The target is a DUF2493 domain-containing protein from Bacteroidota.

Target sequence: MINKVIIAGGRDFNDYELLNKEASLFLSEIENGDAVQIVSGGAKGVDSMGERFAEENSLDVIVFPADWTKYGRAAGPKRNAQMAEYATHLLSFWDGKSRGTKSMISLAKKNKIEVKIVAI

Starting minibinder sequence: MTEREFYRNLFHAMLELRRAGASKALRAEILAIMERNPDAPWPDMRRRIRAALAEDLRRQRRAQ

Backbone model:
């Protein structure tokens, strides 16, 4: 069983040590499955640091890029919906205010995947 | 060891236990032990984990 874990949050979050700690703990507590894939939206900030976490831990990563040319301002939300339909887990870093991060959390809950929110 | 090294070791230990078929009880025990002993030398902790895993697997075989 492959655990497909979205690591998502804001573009301006830069605390890699917190991300590393929280991702390691979250993945350590997964009860089932023996494989992990990190799911990234390809943005700066949390997305990039999640990709770095995957590299440093020799984890597979899949990137869902936003198609700004085709979808314009809807590209981000559409990409997030694709990730929520694909993944099994969401680890989110959220300041309680970011609307993009709130939307990602809502999409994950709609798809009934496991969600953990790290308050930042 | 650094906080980063500790969490990396924790994650990989827990993954190894799952892949080896460790019981849920052992996995919970090891997580707690590692969290309570963040400064333990990693080689000593790894030996402890592997010994506990071997006993756990032996125990599971006896229960079959």
């Amino acid at each position: 069983m492959i655990n497909k874990v979205i690591i998502a949050g804001g573009r301006d979050f830069n605390d890699y040590e917190l991300l590393n700690k929280e991702a390691s703990l979250f993945l350590s507590e997964i009860e089932n499955g023996d494989a992990v894939q990190i799911v990234s939206g390809g943005a700066k900030g949390v997305d990039s640091m999640g990709e770095r976490f995957a590299e440093e831990n020799s984890l597979d990563v899949i990137v869902f890029p936003a198609d700004w040319t085709k979808y314009g301002r809807a590209a981000g939300p559409k990409r997030n919906a694709q990730m929520a339909e694909y993944a099994t887990h969401l680890l989110s870093f959220w300041d309680g205010k970011s609307r993009g991060t709130k939307s990602m959390i809502s999409l994950a809950k709609k798809n009934k995947i496991e969600v953990k929110i790290v308050a930042i | 060891m650094t906080e980063r090294e500790f969490y990396r070791n924790l994650f990989h230990a827990m993954l190894e236990l799952r892949r080896a078929g460790a019981s849920k009880a052992l996995r919970a025990e090891i997580l707690a032990i590692m969290e309570r002993n963040p400064d333990a030398p990693w080689p000593d902790m790894r030996r402890r984990i592997r010994a506990a895993l071997a006993e756990d697997l032996r125990r599971q075989r006896r229960a079959q």

All structures and binding effects described here are computed predictions, and none has been measured.

## Variant 1: R18M

R18 lies in the binder's first helix. Its contacts are unknown, because the starting design has no reliable placement on the target. If the binder undergoes R18M, the complex is predicted to form less readily. The variant has no reliable placement either, so contacts cannot explain the loss. The starting design remains the baseline, the best design so far.

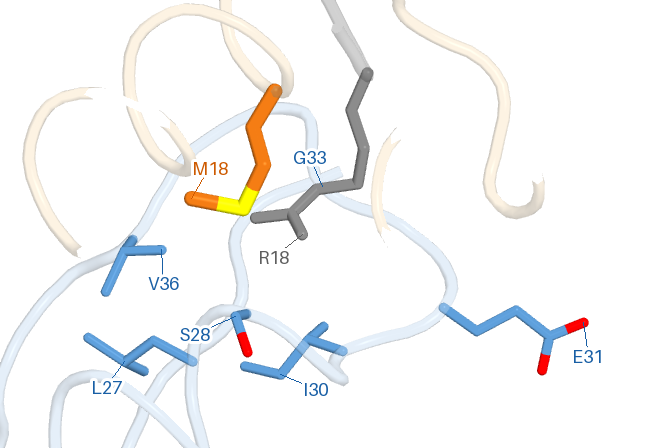
R18M near target L27, I30, G33 and V36, with the old side chain in gray, the new one in orange and target residues in blue. Dashes in these pictures mark polar contacts in a single prediction; some don't hold up in repeat predictions, and the text doesn't count them.

## Variant 2: E35L

E35, in the binder's second helix, also has no assignable contacts. With E35L, predicted binding improves greatly over the baseline. The binder now takes a defined position, with L35 grazing target L25. So light a contact hardly explains the gain, but removing a negative charge near an acidic stretch of the target may help. E35L is carried forward.

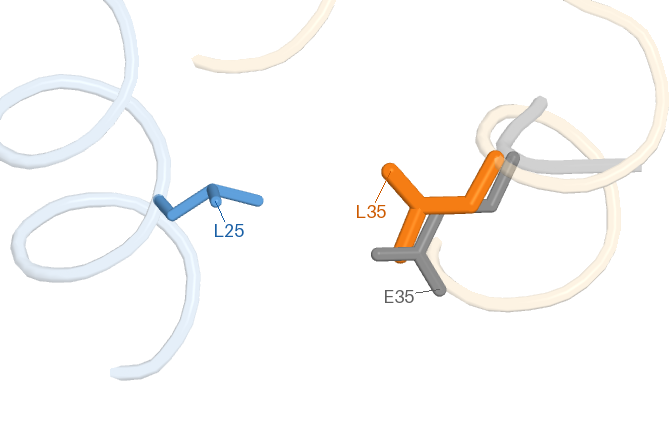
E35L beside target L25.

## Variant 3: R4E/R19A

Both positions are in the first helix. R4 packs on target Y16 and forms a salt bridge with E17, though it also lies near the positive R52. R19 packs on target D34 and hydrogen bonds to its backbone.

The predicted affinity conferred by R4E/R19A trails the baseline's by a wide margin. E4 sits near the like-charged target E56, and A19 only brushes D34. Binder F11 and L15 also lose their packing on target V36 and D34, respectively. Either mutation could be responsible, and neither is kept.

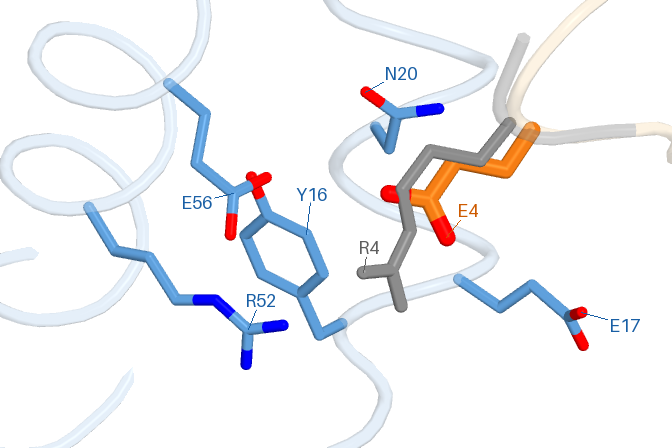
R4E among target Y16, E17, R52 and E56.

## Variant 4: Y7M/H12V

In the first helix, Y7 packs on target K21, S24 and L25, while H12 packs on and hydrogen bonds to target N57. If the binder takes Y7M/H12V, the complex is expected to form far less readily. The variant has no dependable pose. Methionine lacks tyrosine's broad ring and valine's side chain cannot hydrogen bond, so either may remove an anchor. The baseline stands.

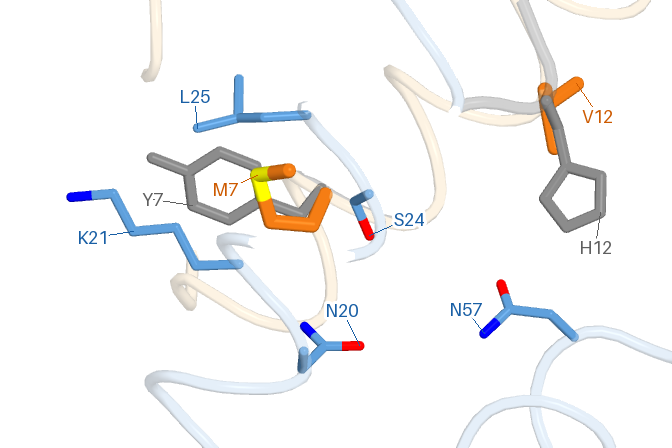
Y7M/H12V laid onto the earlier design's pose, with target K21, S24, L25 and N57.

## Variant 5: R18Y/K24Y

R18 hydrogen bonds to the backbone of target L27, I30 and G33, where a helix runs into a loop. K24, in the binder's second helix, forms a salt bridge with target E31. With R18Y/K24Y, modelled binding deteriorates sharply, and the binder's position becomes uncertain. Stiff, neutral rings probably substitute poorly for these flexible, positive side chains, although the two effects cannot be separated. Both mutations are dropped.

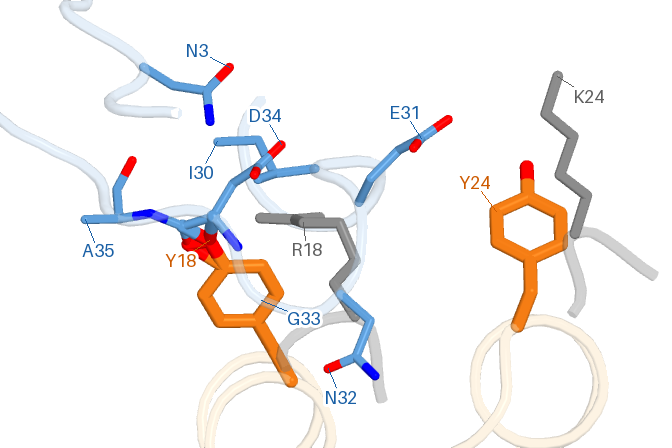
R18Y/K24Y beside the target loop from I30 to D34.

## Variant 6: R8K/F11L

In the first helix, R8 hydrogen bonds to the backbone of target E56, and F11 packs on target S24, L27, V36, N57 and L59. The computed affinity of R8K/F11L far exceeds the baseline's.

K8 preserves the backbone hydrogen bond. L11 packs only on target L27 and N57, and binder L15 loses its packing on target D34. The smaller leucine may let the helix seat more comfortably, but this variant alone cannot assign the credit. Both mutations join E35L in the baseline.

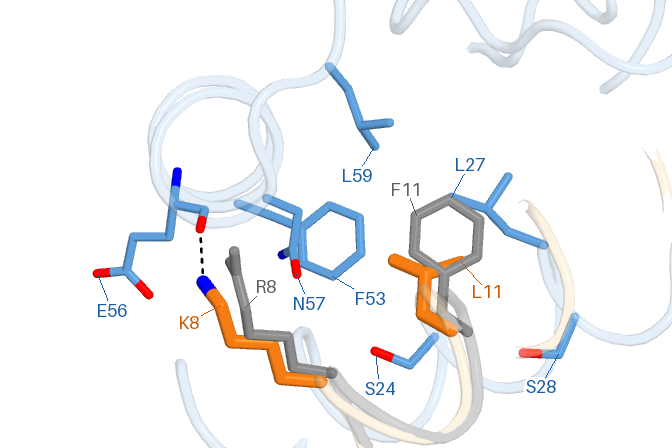
R8K/F11L with target S24, L27, E56, N57 and L59.

## Variant 7: L31V

L31, in the second helix, lightly touches target S28 and E29. If it becomes valine, the complex is predicted to form less readily. V31 makes no steady contact, although binder R18 gains a hydrogen bond to the backbone of target S28. Valine is shorter and less suited to helices than leucine, and either property could explain the loss. L31 stays.

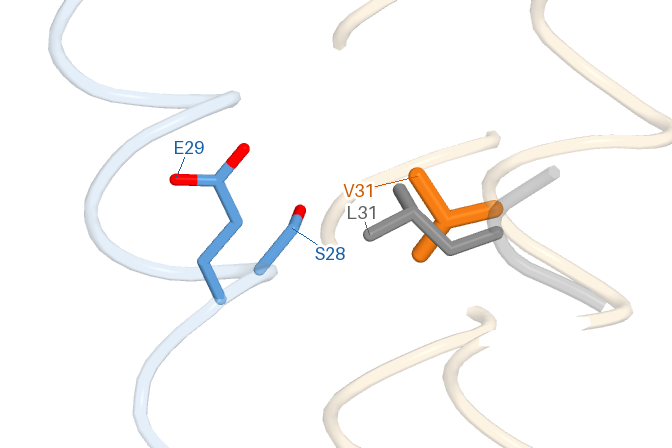
L31V near target S28 and E29.

## Variant 8: K8T

K8 reaches the backbone of target E56 with a hydrogen bond. With K8T, predicted binding holds about steady against the baseline.

T8 only skims target N20 and N57. Binder R4 gains a salt bridge with target E56, and L11 gains packing on target S24 and F53, while binder H12 and R19 lose their packing on target N57 and D34, respectively. These changes may offset one another, so the lysine's hydrogen bond appears dispensable. The baseline keeps K8.

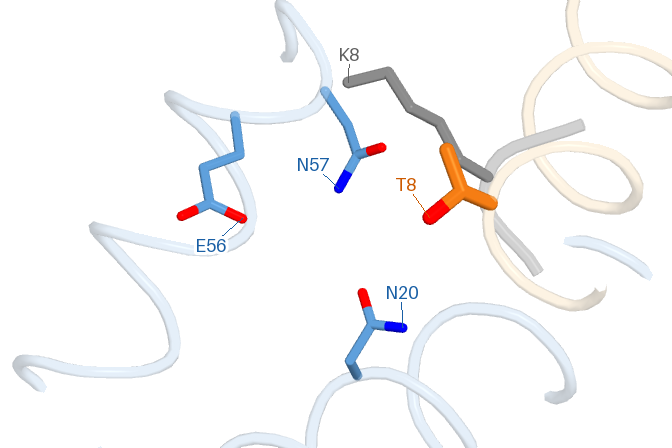
K8T near target N20, E56 and N57.

## Variant 9: E3K/M14Y

In the first helix, E3 grazes target K21 and M14 packs on target S28. The expected affinity of E3K/M14Y falls far below the baseline's, and no trustworthy pose emerges. K3 might repel target K21, or Y14 might be too bulky to lie against the target helix. Neither mutation is carried forward.

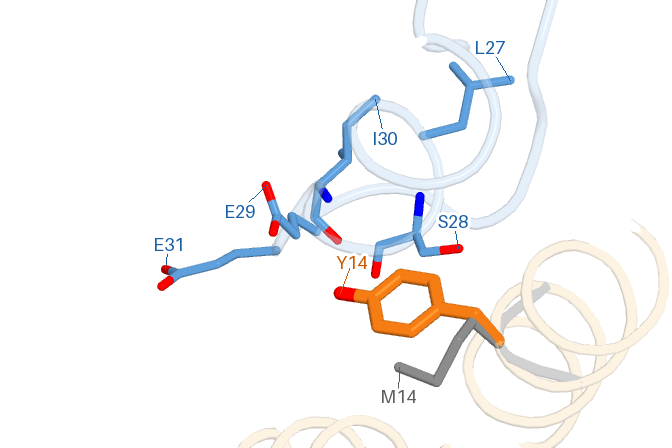
M14Y laid onto the earlier design's pose, with target L27, S28, E29 and I30.

## Variant 10: L11F

L11 packs on target L27 and N57. If the binder undergoes L11F, restoring the original residue while keeping K8, the complex is predicted to form much less readily.

F11 packs on target S24, L27, V36, N57 and L59 and makes a backbone hydrogen bond to S28. Binder L10 and L15 also gain packing, on target S28 and D34. The contacts therefore do not explain the loss, though the ring may be a strained fit. This single reversal suggests that F11L contributed to the gain in variant 6, and L11 is retained.

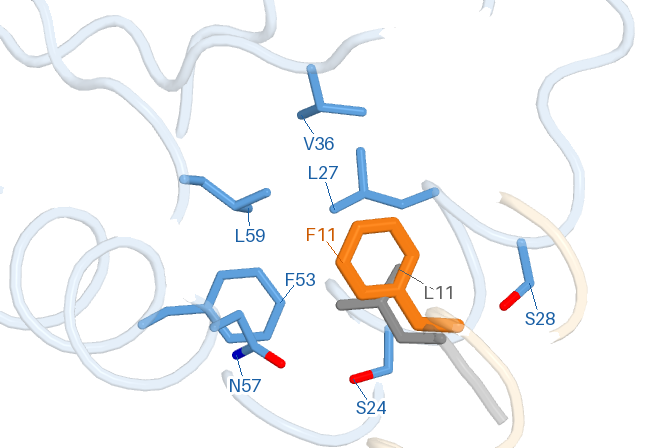
L11F among target S24, L27, V36, N57 and L59.

## Variant 11: R4E/L35E

R4 packs on target Y16 and pairs with E17, close to R52, while L35 now packs on target L25. With R4E/L35E, computed binding deteriorates versus the baseline. E4 lies near target E56, and E35 near target E29. Repulsion at either site is plausible, as is the loss of the salt bridge or the leucine packing. The baseline is unchanged.

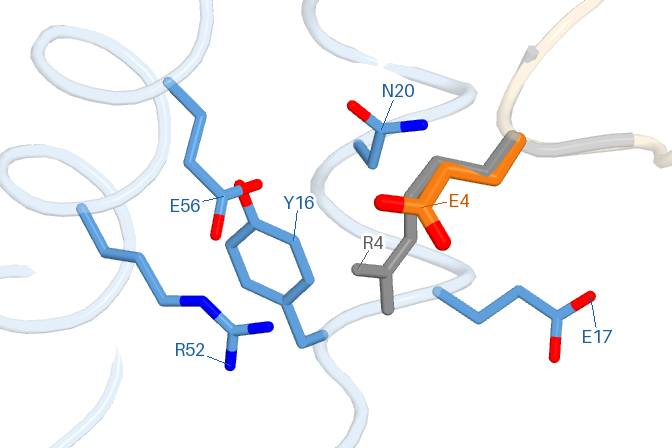
R4E with target Y16, E17, R52 and E56.

## Variant 12: L11F/A28R

L11 rests on target L27 and N57, whereas A28, in the binder's second helix, has no steady target contact. The predicted affinity conferred by L11F/A28R trails the baseline's.

F11 again spreads onto target S24, V36 and L59, and R28 forms a salt bridge with target E31. The loss is milder than with L11F alone, so the salt bridge may partly compensate. A28R is not tested by itself, and neither mutation is kept.

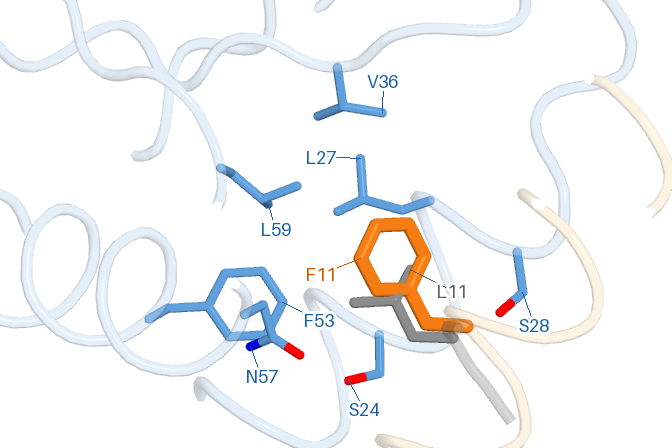
L11F with target S24, L27, V36, N57 and L59.

## Variant 13: R18M

In the current baseline, R18 hydrogen bonds to the backbone of target L27, I30 and G33 and packs on I30. If the binder now undergoes R18M, the complex is predicted to form more readily.

M18 gives up the hydrogen bonds and packs on target I30, D34, A35 and V36. Binder L10 gains packing on target S28, and L11 on target S24 and F53, while R19 loses its packing on target D34. Methionine probably fits this partly nonpolar patch without the cost of burying a charge. The same mutation lowered predicted binding in variant 1, so its benefit seems to depend on the earlier mutations positioning the binder. R18M is carried forward.

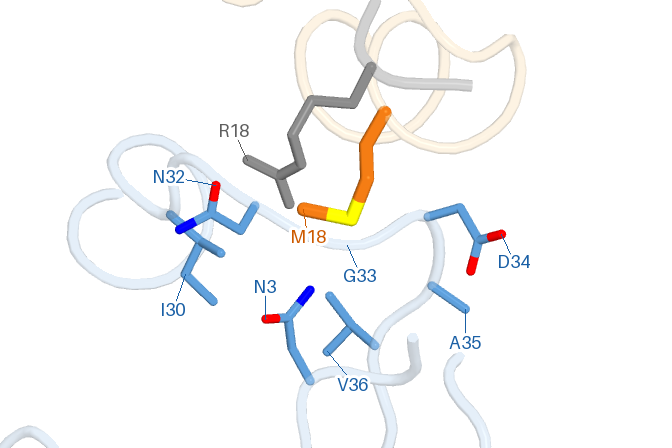
R18M against target I30, D34, A35 and V36.

## Variant 14: E3N/Y7E

E3 makes only a glancing contact with target K21, while Y7 packs on target K21, S24 and L25. With E3N/Y7E, modelled binding deteriorates greatly, and the binder can no longer be placed reliably. Losing the aromatic ring is a plausible cause, consistent with variant 4, but E3N may also contribute. The baseline stands.

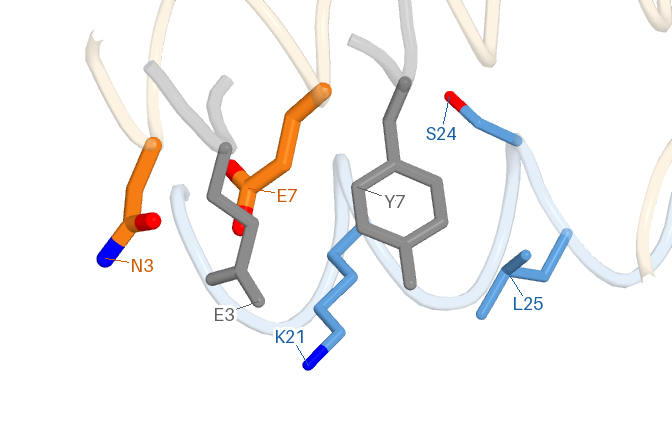
E3N/Y7E near target K21, S24 and L25.

## Variant 15: L11S/M14T

L11 now packs on target S24, L27, F53 and N57, and M14 on target S28. The computed affinity of L11S/M14T lies far below the baseline's.

The pose shifts. S11 hydrogen bonds to target N20 and N57 and packs on F53, while T14 packs on target S24 and S28. Binder Y7 leaves target L25 for E17 and N20, R4 loses its salt bridge with target E17, and K8 loses its bond to target E56. These small polar side chains probably cannot replace the nonpolar bulk that holds the helix in place. Neither is kept.

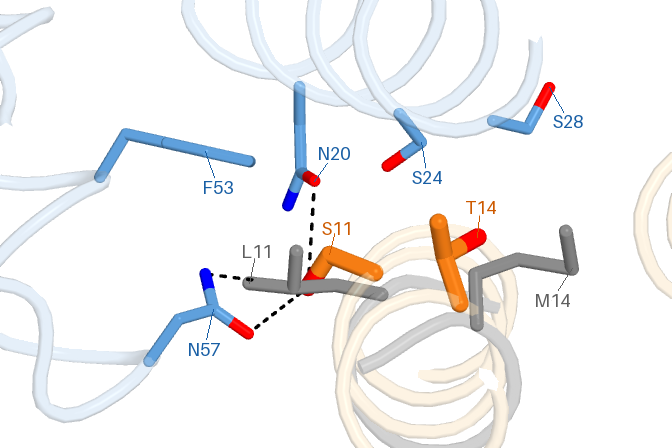
L11S/M14T with the old binder laid onto the new pose, showing target N20, S24, S28, F53 and N57.

## Variant 16: L10F/M18N

In the first helix, L10 packs on target S28, and M18 on target I30, D34, A35 and V36. If the binder takes L10F/M18N, the complex is expected to form far less readily, and its geometry becomes uncertain. Asparagine may be too short and polar for methionine's patch, or phenylalanine may crowd target S28. Both mutations are dropped.

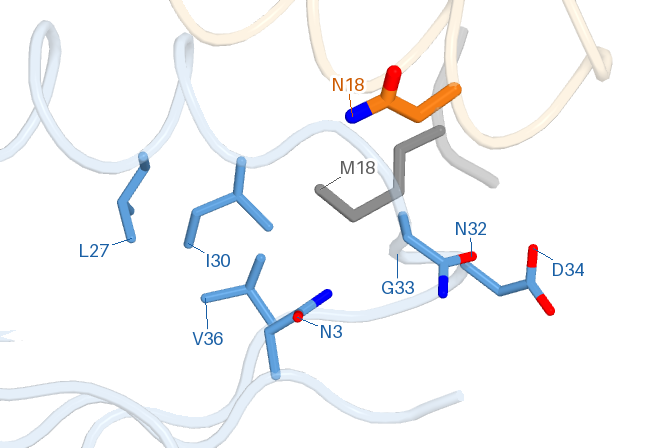
M18N near target I30, G33, D34 and V36.

## The final design

The best design is variant 13, which carries R8K/F11L/R18M/E35L. Its predicted binding is far better than the starting design's, and its interface is modelled with confidence.

Final sequence: MTEREFYKNLLHAMLELMRAGASKALRAEILAIMLRNPDAPWPDMRRRIRAALAEDLRRQRRAQ

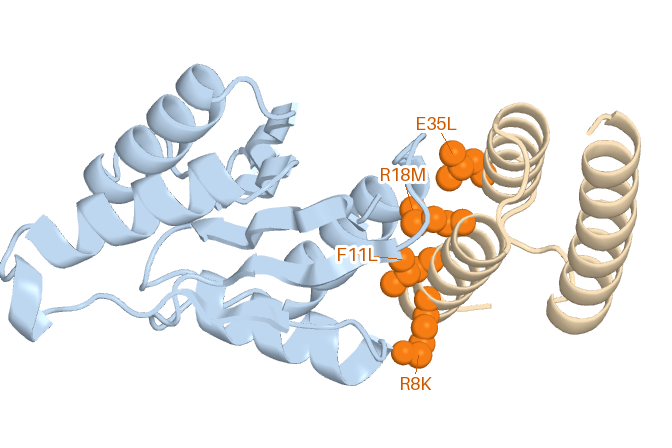
The whole final complex, with the target in pale blue, the binder in pale orange and the side chains that differ from the start as orange spheres.

## What the predictions favor

The binder's first helix carries most of the interface. The predictions favor a medium-sized nonpolar side chain at position 11, where leucine meets target S24, L27, F53 and N57 and outperforms phenylalanine. Once the binder is well positioned, they favor flexible, nonpolar methionine at 18, against target I30 and D34 through V36. Binder L10 and M14 cover target S28, and L15 covers V36.

Aromatic Y7 on target K21, S24 and L25, positive R4 beside target E17 and hydrogen-bonding H12 at target N57 all appear worth keeping, although each was changed only alongside another residue. Position 8 accepts lysine or threonine. In the second helix, leucine is favored over valine at 31 and over glutamate at 35, while K24 and R27 hydrogen bond to target N32 and the backbone of E31, respectively.

The predictions argue against acidic residues near target E17, E29 and E56, against an aromatic ring at binder position 11, and, more tentatively, against small polar residues at 11, 14 and 18. How well a side chain fits appears to matter more than how many target residues it touches.